Client: The target is an OsmC family peroxiredoxin from Mycetocola reblochoni. The site is a stretch of beta sheet beside a helix end and a loop, with hydrophobic and polar groups side by side. How can a nanobody cover the former without depriving the latter of hydrogen bonds?

Target sequence: MPVTSEATARWSGTLTGGDGEVALASTPGLTLPVTWASRSEGTGQTSTPEELLGAAHAACFSMAFAKVLGDEGTPPETIQATAAVTFSQGTGITGSHLLVSATVPGLTSERFAELAEQAKQNCPVSVALAGVTVTLEASLA

Starting nanobody, numbered sequentially along its chain: QVQLVESGGGLVQAGGSLRLSCAASGFDFRLFSMAWYRQAPGKEREWVAAISAVFGTTKYADSVKGRFTISRDNAKNTVYLQMNSLKPEDTAVYYCYVNTFEEYWGQGTQVTVSA

Backbone model:
Amino acid sequence: MPVTSEATARWSGTLTGGDGEVALASTPGLTLPVTWASRSEGTGQTSTPEELLGAAHAACFSMAFAKVLGDEGTPPETIQATAAVTFSQGTGITGSHLLVSATVPGLTSERFAELAEQAKQNCPVSVALAGVTVTLEASLA
Amino acid sequence: QVQLVESGGGLVQAGGSLRLSCAASGFDFRLFSMAWYRQAPGKEREWVAAISAVFGTTKYADSVKGRFTISRDNAKNTVYLQMNSLKPEDTAVYYCYVNTFEEYWGQGTQVTVSA
């Protein structure tokens, strides 16, 4: 039984002179502003498609990692993940780098690294991003 | 608990320089973007600069581009703001900021630039 989640964007004006906003169907009252300037020039005042993709990738990785750790018999206490998604004008989205810290009692550093790599490869968002470079740096806290 | 403690503010003549520091604790510093904001008397708090967690990518408000440099030292859990070519309009309280699923602000450090 598939599950569908919806997000909506509204854009006003030209690419360079306009702006937009994004809403998530499940989260009434939350609106995320977006601009071309933030996406192309890196201002810190609005979100970007790449930040939204990074949120999805970090969330997906965290869930996949929790499953992999649980299946190993070493469930996590915490997982924190940051996904840095890179946009290069003229090329597109070129990569997503996952930076992860997790507290996992009873797990060796070597096994931790193996399971984190499994989670990266199995994460459905990583699979959807097959056309870009996906990298991982994970630390056992 | 999350703490952000700014230092390095003071009085400086126009054209001068200051380096602000923000010591962070209570969270995994390397996973989060850090930012500086400032608030001049009678004005709303405005964003100044940000530095990303993963690649250290920096962003600046137009009013400070080319004059200010944000940097971070993950080994010291510290973010810096190097402010060069200071102008009287840079006079403000400068705040360190992080969002770790809740917003956290430092207490602020006063920067005063005399003509």
């Amino acid at each position: 039984m598939p599950v569908t989640s919806e997000a909506t964007a509204r854009w006003s004006g030209t690419l360079t002179g306009g702006d937009g906003e994004v809403a998530l169907a499940s989260t009434p009252g939350l609106t995320l502003p977006v601009t071309w300037a933030s996406r192309s020039e890196g201002t810190g005042q609005t979100s970007t498609p790449e930040e939204l993709l990074g949120a999805a990738h970090a969330a997906c990785f965290s869930m996949a990692f929790a499953k992999v750790l649980g299946d190993e018999g070493t469930p996590p206490e915490t997982i924190q993940a940051t996904a840095a998604v890179t946009f290069s004008q003229g090329t597109g989205i070129t990569g997503s780098h996952l930076l992860v810290s997790a507290t996992v009692p009873g797990l060796t550093s070597e096994r931790f690294a193996e399971l984190a790599e499994q989670a990266k490869q199995n994460c459905p968002v990583s699979v959807a991003l097959a056309g870009v470079t996906v990298t991982l740096e994970a630390s056992l806290a | 608990q999350v703490q952000l403690v700014e230092s390095g503010g003071g009085l400086v003549q126009a054209g001068g320089s200051l380096r602000l520091s923000c010591a962070a604790s209570g969270f995994d510093f390397r996973l989060f973007s850090m930012a500086w904001y400032r608030q001049a008397p009678g004005k709303e708090r405005e964003w100044v600069a940000a530095i990303s967690a993963v690649f250290g990518t920096t962003k600046y408000a137009d009013s400070v581009k080319g004059r200010f440099t944000i940097s971070r030292d993950n080994a010291k859990n510290t973010v810096y703001l190097q402010m060069n070519s200071l102008k009287p309009e840079d006079t403000a309280v400068y705040y360190c900021y992080v969002n770790t699923f809740e917003e956290y602000w430092g207490q602020g450090t006063q920067v005063t630039v005399s003509a």

Consultant: All structures and outcomes here are computed predictions, untested by experiment. Each candidate is compared with the reference, meaning the best design so far.

Client: What does S52K/F55Y/E103Q do, in CDR2 and CDR3?

Consultant: It is predicted to improve binding and becomes the reference. Tyr55 rests against target Ala84 just as phenylalanine does, and binder positions 52 and 103 have no stable contact before or after. The contacts leave the gain unexplained.

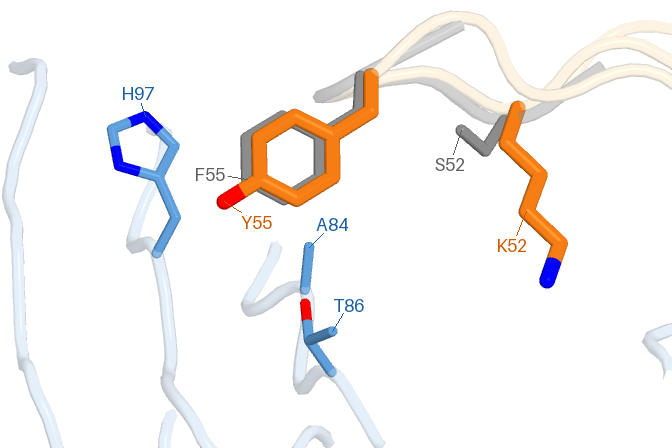
F55Y and S52K are shown with target Ala84, Thr86 and His97, with old side chains gray, new ones orange and target residues blue. These views use one predicted model apiece and draw its polar contacts as dashes; the text follows the consensus of the predictions, so the two can differ.

Client: And V54R, in CDR2?

Consultant: Computed binding goes down sharply. The binder's Val54 lies against target Ala84, His97 and Leu99, whereas the arginine variant cannot be placed reliably. A long, charged side chain probably suits this largely hydrophobic patch poorly.

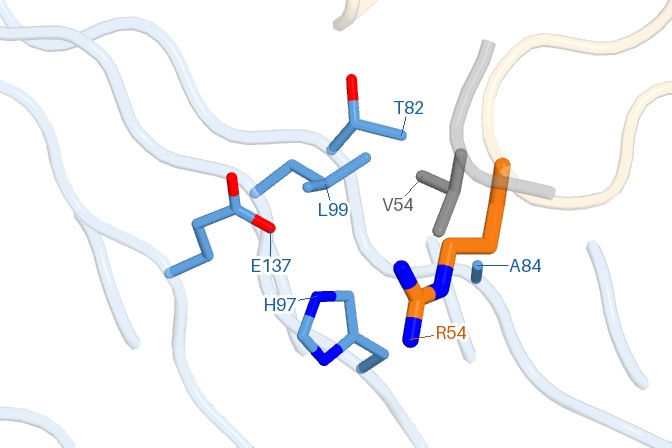
V54R is shown with target Ala84, His97 and Leu99.

Client: What about R30K/L31N/F32M in CDR1?

Consultant: That is a large predicted loss. In the reference, Arg30 forms a salt bridge with target Glu137 and a hydrogen bond with Ser139, while the binder's Leu31 covers target Gln80, Leu99 and Ser101. The candidate has no dependable binding mode. Losing leucine's hydrophobic surface may matter, but no mutation is isolated.

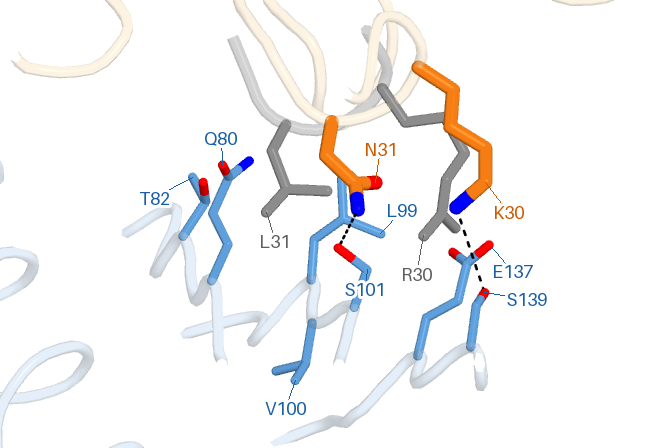
L31N and R30K appear with target Gln80, Leu99, Glu137 and Ser139.

Client: How does K59H, in CDR2, fare?

Consultant: It is expected to be a stronger binder and is carried forward. Both side chains lean on target Gly42, but the hydrogen bond moves from the target's Gly44 backbone to that of Gly42. The shorter, stiffer histidine may fit this loop better.

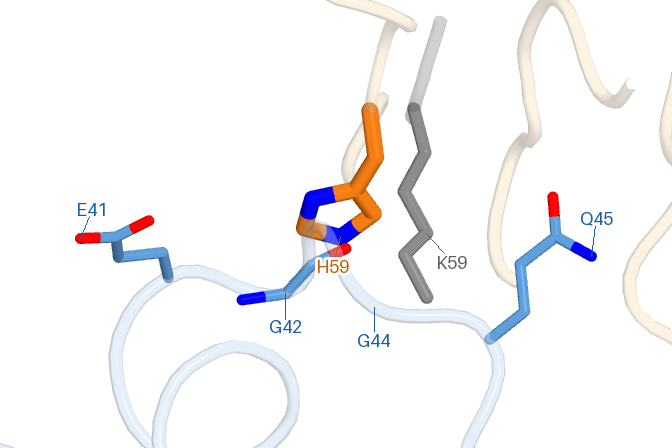
K59H is shown with target Gly42 and Gly44.

Client: What happens with L31W/Y55R/H59N?

Consultant: It is predicted to weaken binding greatly. The binder's Leu31 on target Leu99, Tyr55 on target Ala84 and His97, and His59 on target Gly42 are all replaced together. No trustworthy pose emerges to show which matters most.

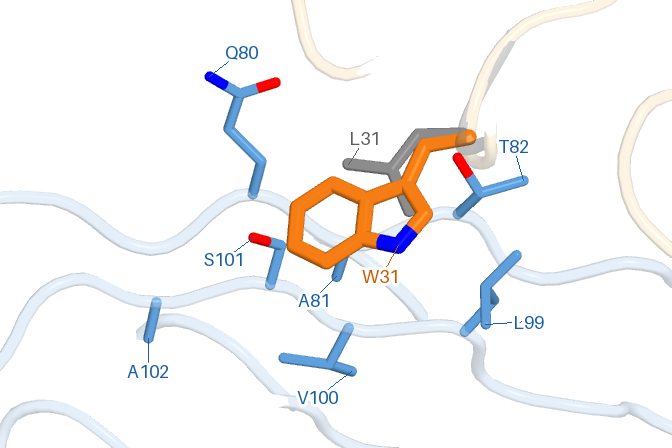
L31W, laid onto the earlier design's pose, appears with target Gln80, Thr82 and Leu99.

Client: And V54A?

Consultant: Computed binding goes up, making this the reference. Alanine only grazes the patch that valine covers, and the binder's Tyr55 leaves target Ala84. However, its Arg30 gains a hydrogen bond to the target's Val100 backbone, Leu31 reaches target Ser101, and His59 switches its bond to the target's Glu41 backbone. A smaller side chain may let the surrounding loops settle better.

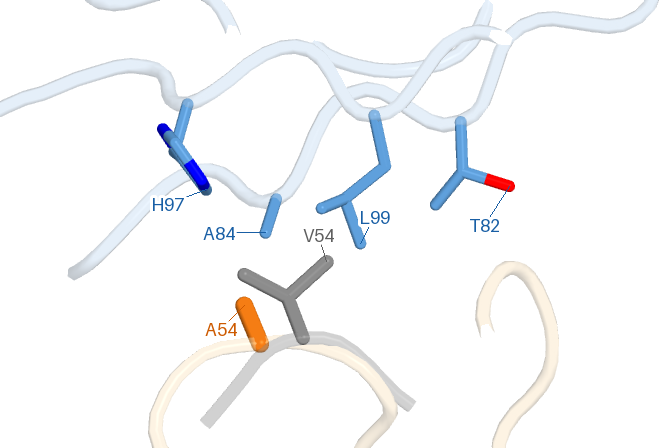
V54A is shown with target Ala84, His97 and Leu99.

Client: What about D28L/H59S/F101T, one mutation in each CDR?

Consultant: The predicted loss is large. Leu28 touches target Ser101 without aspartate's hydrogen bond, Ser59 loses the bond to target Glu41, and Thr101 gives up a faint contact with target Gln80. Hydrogen bonds from the binder's Arg30 and Tyr37 also vanish, so the damage seems spread across the interface.

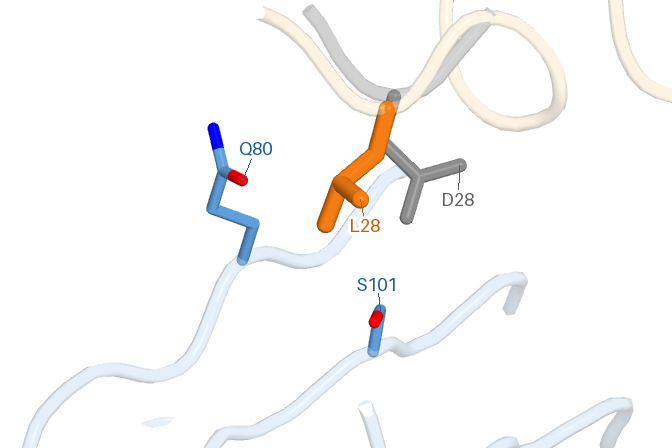
D28L appears with target Gln80 and Ser101.

Client: And D28T/R30K/L31N?

Consultant: It is expected to be a much weaker binder. Thr28 loses the hydrogen bond to target Ser101, and Lys30 trades the bond to target Val100 for a salt bridge with Glu137. Asn31 keeps its backbone bond to target Thr82 and contact with Leu99, but leaves Gln80 and Ser101. The salt bridge apparently cannot compensate.

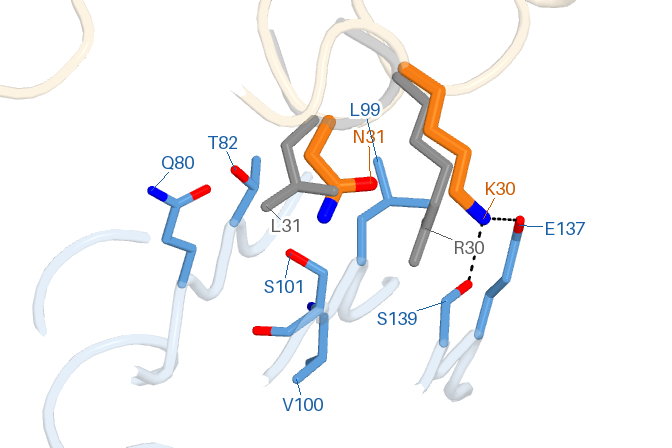
L31N and R30K are shown with target Thr82, Leu99, Val100 and Glu137.

Client: How does D28L/L31M/Y55R compare?

Consultant: Computed binding goes down steeply. Met31 reaches further, to target Ala81 and Val100, and Arg55 hydrogen-bonds to target His97 and Thr135. Yet binder positions 28 and 30 lose their bonds to target Ser101 and Val100. New contacts need not mean a better fit.

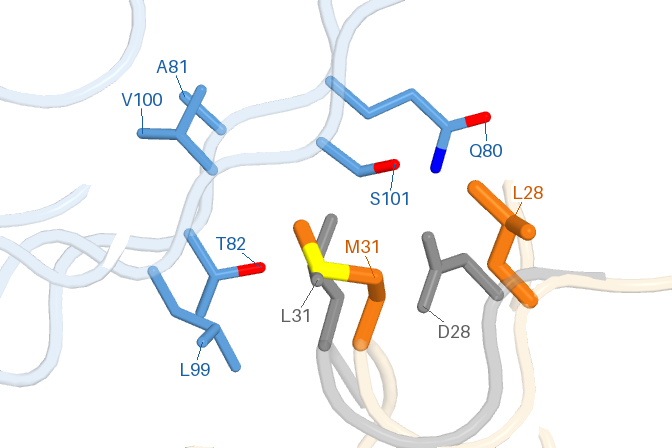
L31M and D28L appear with target Ala81, Leu99, Val100 and Ser101.

Client: What does R30Q/A53E/A54T do?

Consultant: It is predicted to impair binding severely, with no reliable pose. It removes the arginine that bonds to target Val100 and Ser139, and puts larger, polar groups in place of CDR2 alanines beside target Leu99. Either change could contribute.

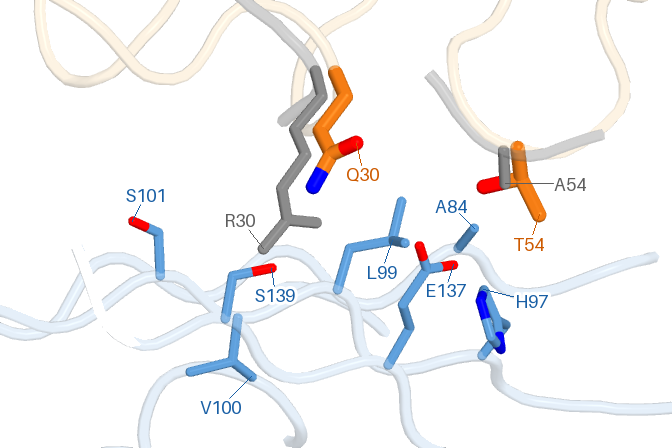
R30Q and A54T are shown with target Ala84, Leu99, Val100 and Ser139.

Client: And D28I/F32Y/Y55F?

Consultant: This is a predicted gain, and the new reference. Tyr32, with its added hydroxyl, hydrogen-bonds to target Gln80, which phenylalanine only brushes. Ile28 rests on target Ser101 in place of a hydrogen bond, so that bond appears dispensable. Phe55 keeps a ring against target His97. The credit cannot be divided among them.

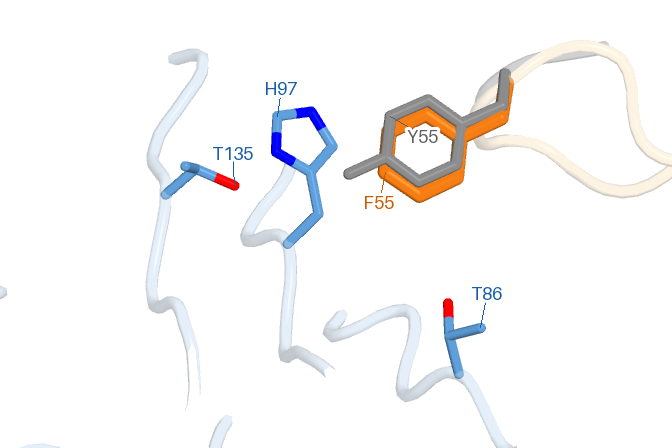
Y55F appears with target Thr86, His97 and Thr135.

Client: What about F55L?

Consultant: Computed binding goes down. Leucine does not hold the contact that phenylalanine makes with target His97, suggesting that the ring's shape and reach matter beyond hydrophobicity.

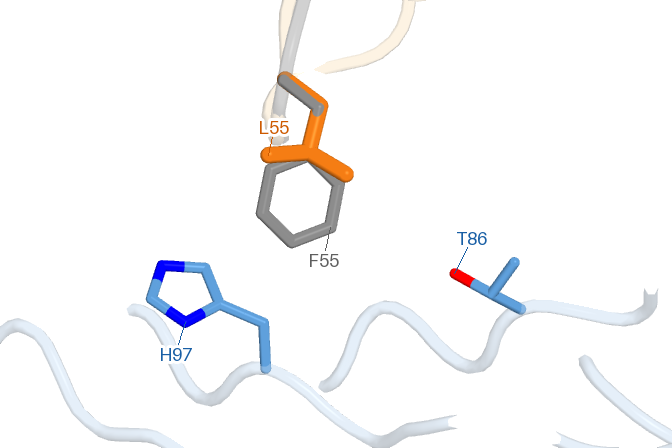
F55L is shown with target Thr86 and His97.

Client: And R30Y?

Consultant: Predicted binding is essentially unchanged, so the reference keeps Arg30. Tyrosine retains the bond to the target's Val100 backbone but not to Ser139, and the binder's Leu31 shifts from target Ser101 to Val100. A positive charge seems unnecessary here.

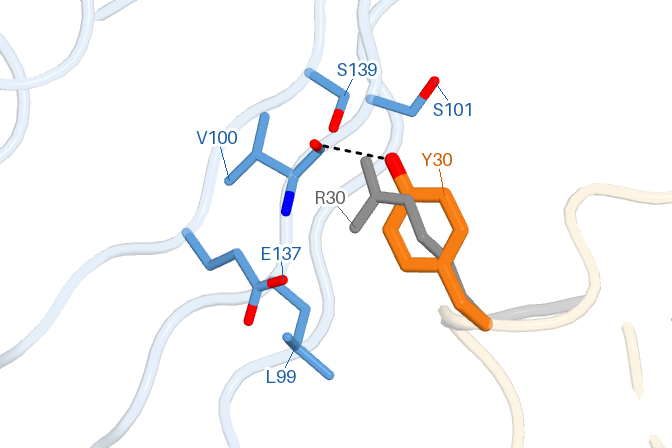
R30Y appears with target Val100, Glu137 and Ser139.

Client: How does R30K/A54Y/F55W fare?

Consultant: It is expected to be a far weaker binder. Lys30 holds target Ser139 but misses Val100, and Trp55 loses target His97. Tyr54 presses on target Ala84 and His97 and may displace its neighbor, though the effects cannot be separated.

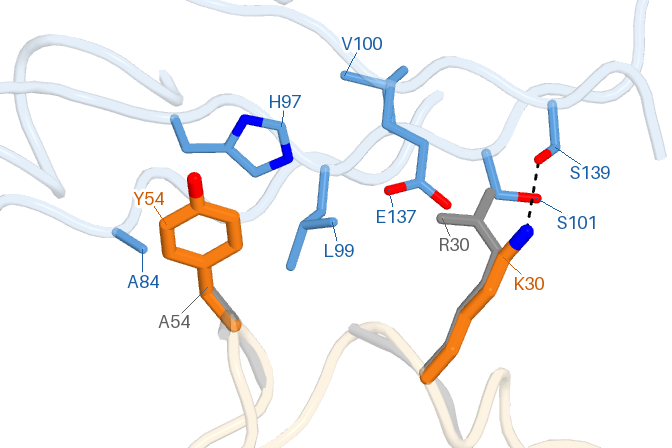
R30K and A54Y are shown with target Ala84, His97, Val100 and Ser139.

Client: What happens with L31F/F55Y/H59K?

Consultant: A large predicted loss follows, and the binder's placement becomes uncertain. Tyr55 and Lys59 both occur in earlier references, which casts suspicion on Phe31, a rigid ring where leucine fits against target Gln80, Leu99 and Ser101. That remains an inference.

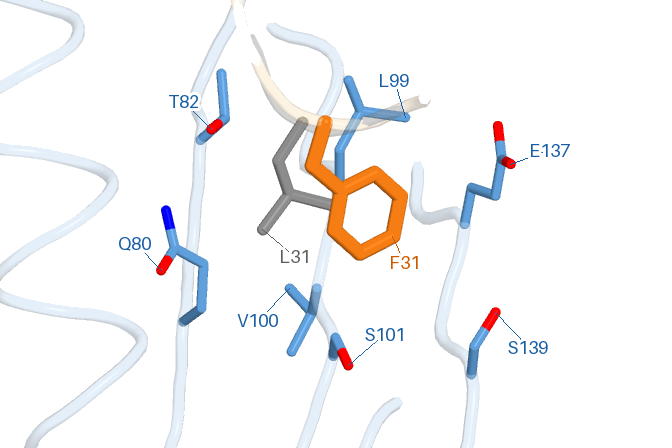
L31F appears with target Gln80, Leu99 and Ser101.

Client: And A53E alone?

Consultant: It is predicted to weaken binding. Alanine hardly reaches target Leu99, while glutamate lies against both it and Thr82, and the binder's Leu31 loses target Ser101. Putting a charge against hydrophobic surface probably costs more than the contact returns.

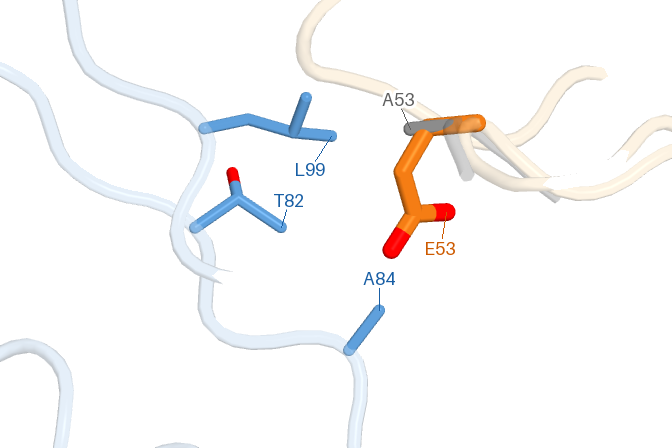
A53E is shown with target Thr82, Ala84 and Leu99.

Client: What about H59K alone?

Consultant: That is a predicted loss. Lysine keeps histidine's contacts with target Glu41 and Gly42, but the binder's framework residues Tyr37 and Trp47 both lose target Gln45. The cost seems to fall on these neighbors.

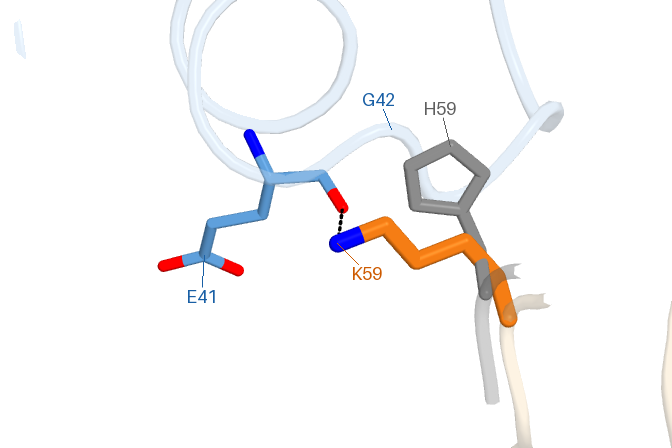
H59K appears with target Glu41 and Gly42.

Client: Which design comes out best overall?

Consultant: The one reached with D28I/F32Y/Y55F. Relative to the start it carries D28I/F32Y/S52K/V54A/K59H/E103Q, with position 55 back to phenylalanine. It is expected to be a much stronger binder than the start, and its interface is modelled with confidence.

Final sequence: QVQLVESGGGLVQAGGSLRLSCAASGFIFRLYSMAWYRQAPGKEREWVAAIKAAFGTTHYADSVKGRFTISRDNAKNTVYLQMNSLKPEDTAVYYCYVNTFEQYWGQGTQVTVSA

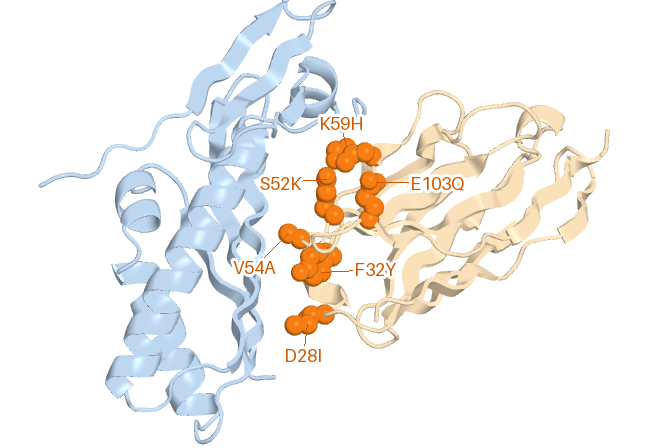
The whole final complex shows the target in pale blue and the binder in pale orange, with side chains that differ from the start as orange spheres.

Client: So what does this target want from a binder?

Consultant: The predictions favor a CDR1 fitted to the target's strands. The binder's Leu31 covers target Gln80, Leu99 and Ser101 while its backbone bonds to Thr82. Arginine or tyrosine at binder position 30 reaches the target's Val100 backbone. Ile28 against target Ser101 and Tyr32 bonded to target Gln80 are favored as part of a group.

In CDR2, they favor small alanines at 53 and 54, phenylalanine or tyrosine at 55 against target His97, and histidine at 59 by target Glu41 and Gly42, with framework Tyr37 and Trp47 holding target Gln45. They disfavor glutamate at binder position 53, arginine at 54, leucine at 55 and lysine at 59. Replacing Leu31 or introducing Lys30 also looks risky, though that evidence comes only from combined mutations.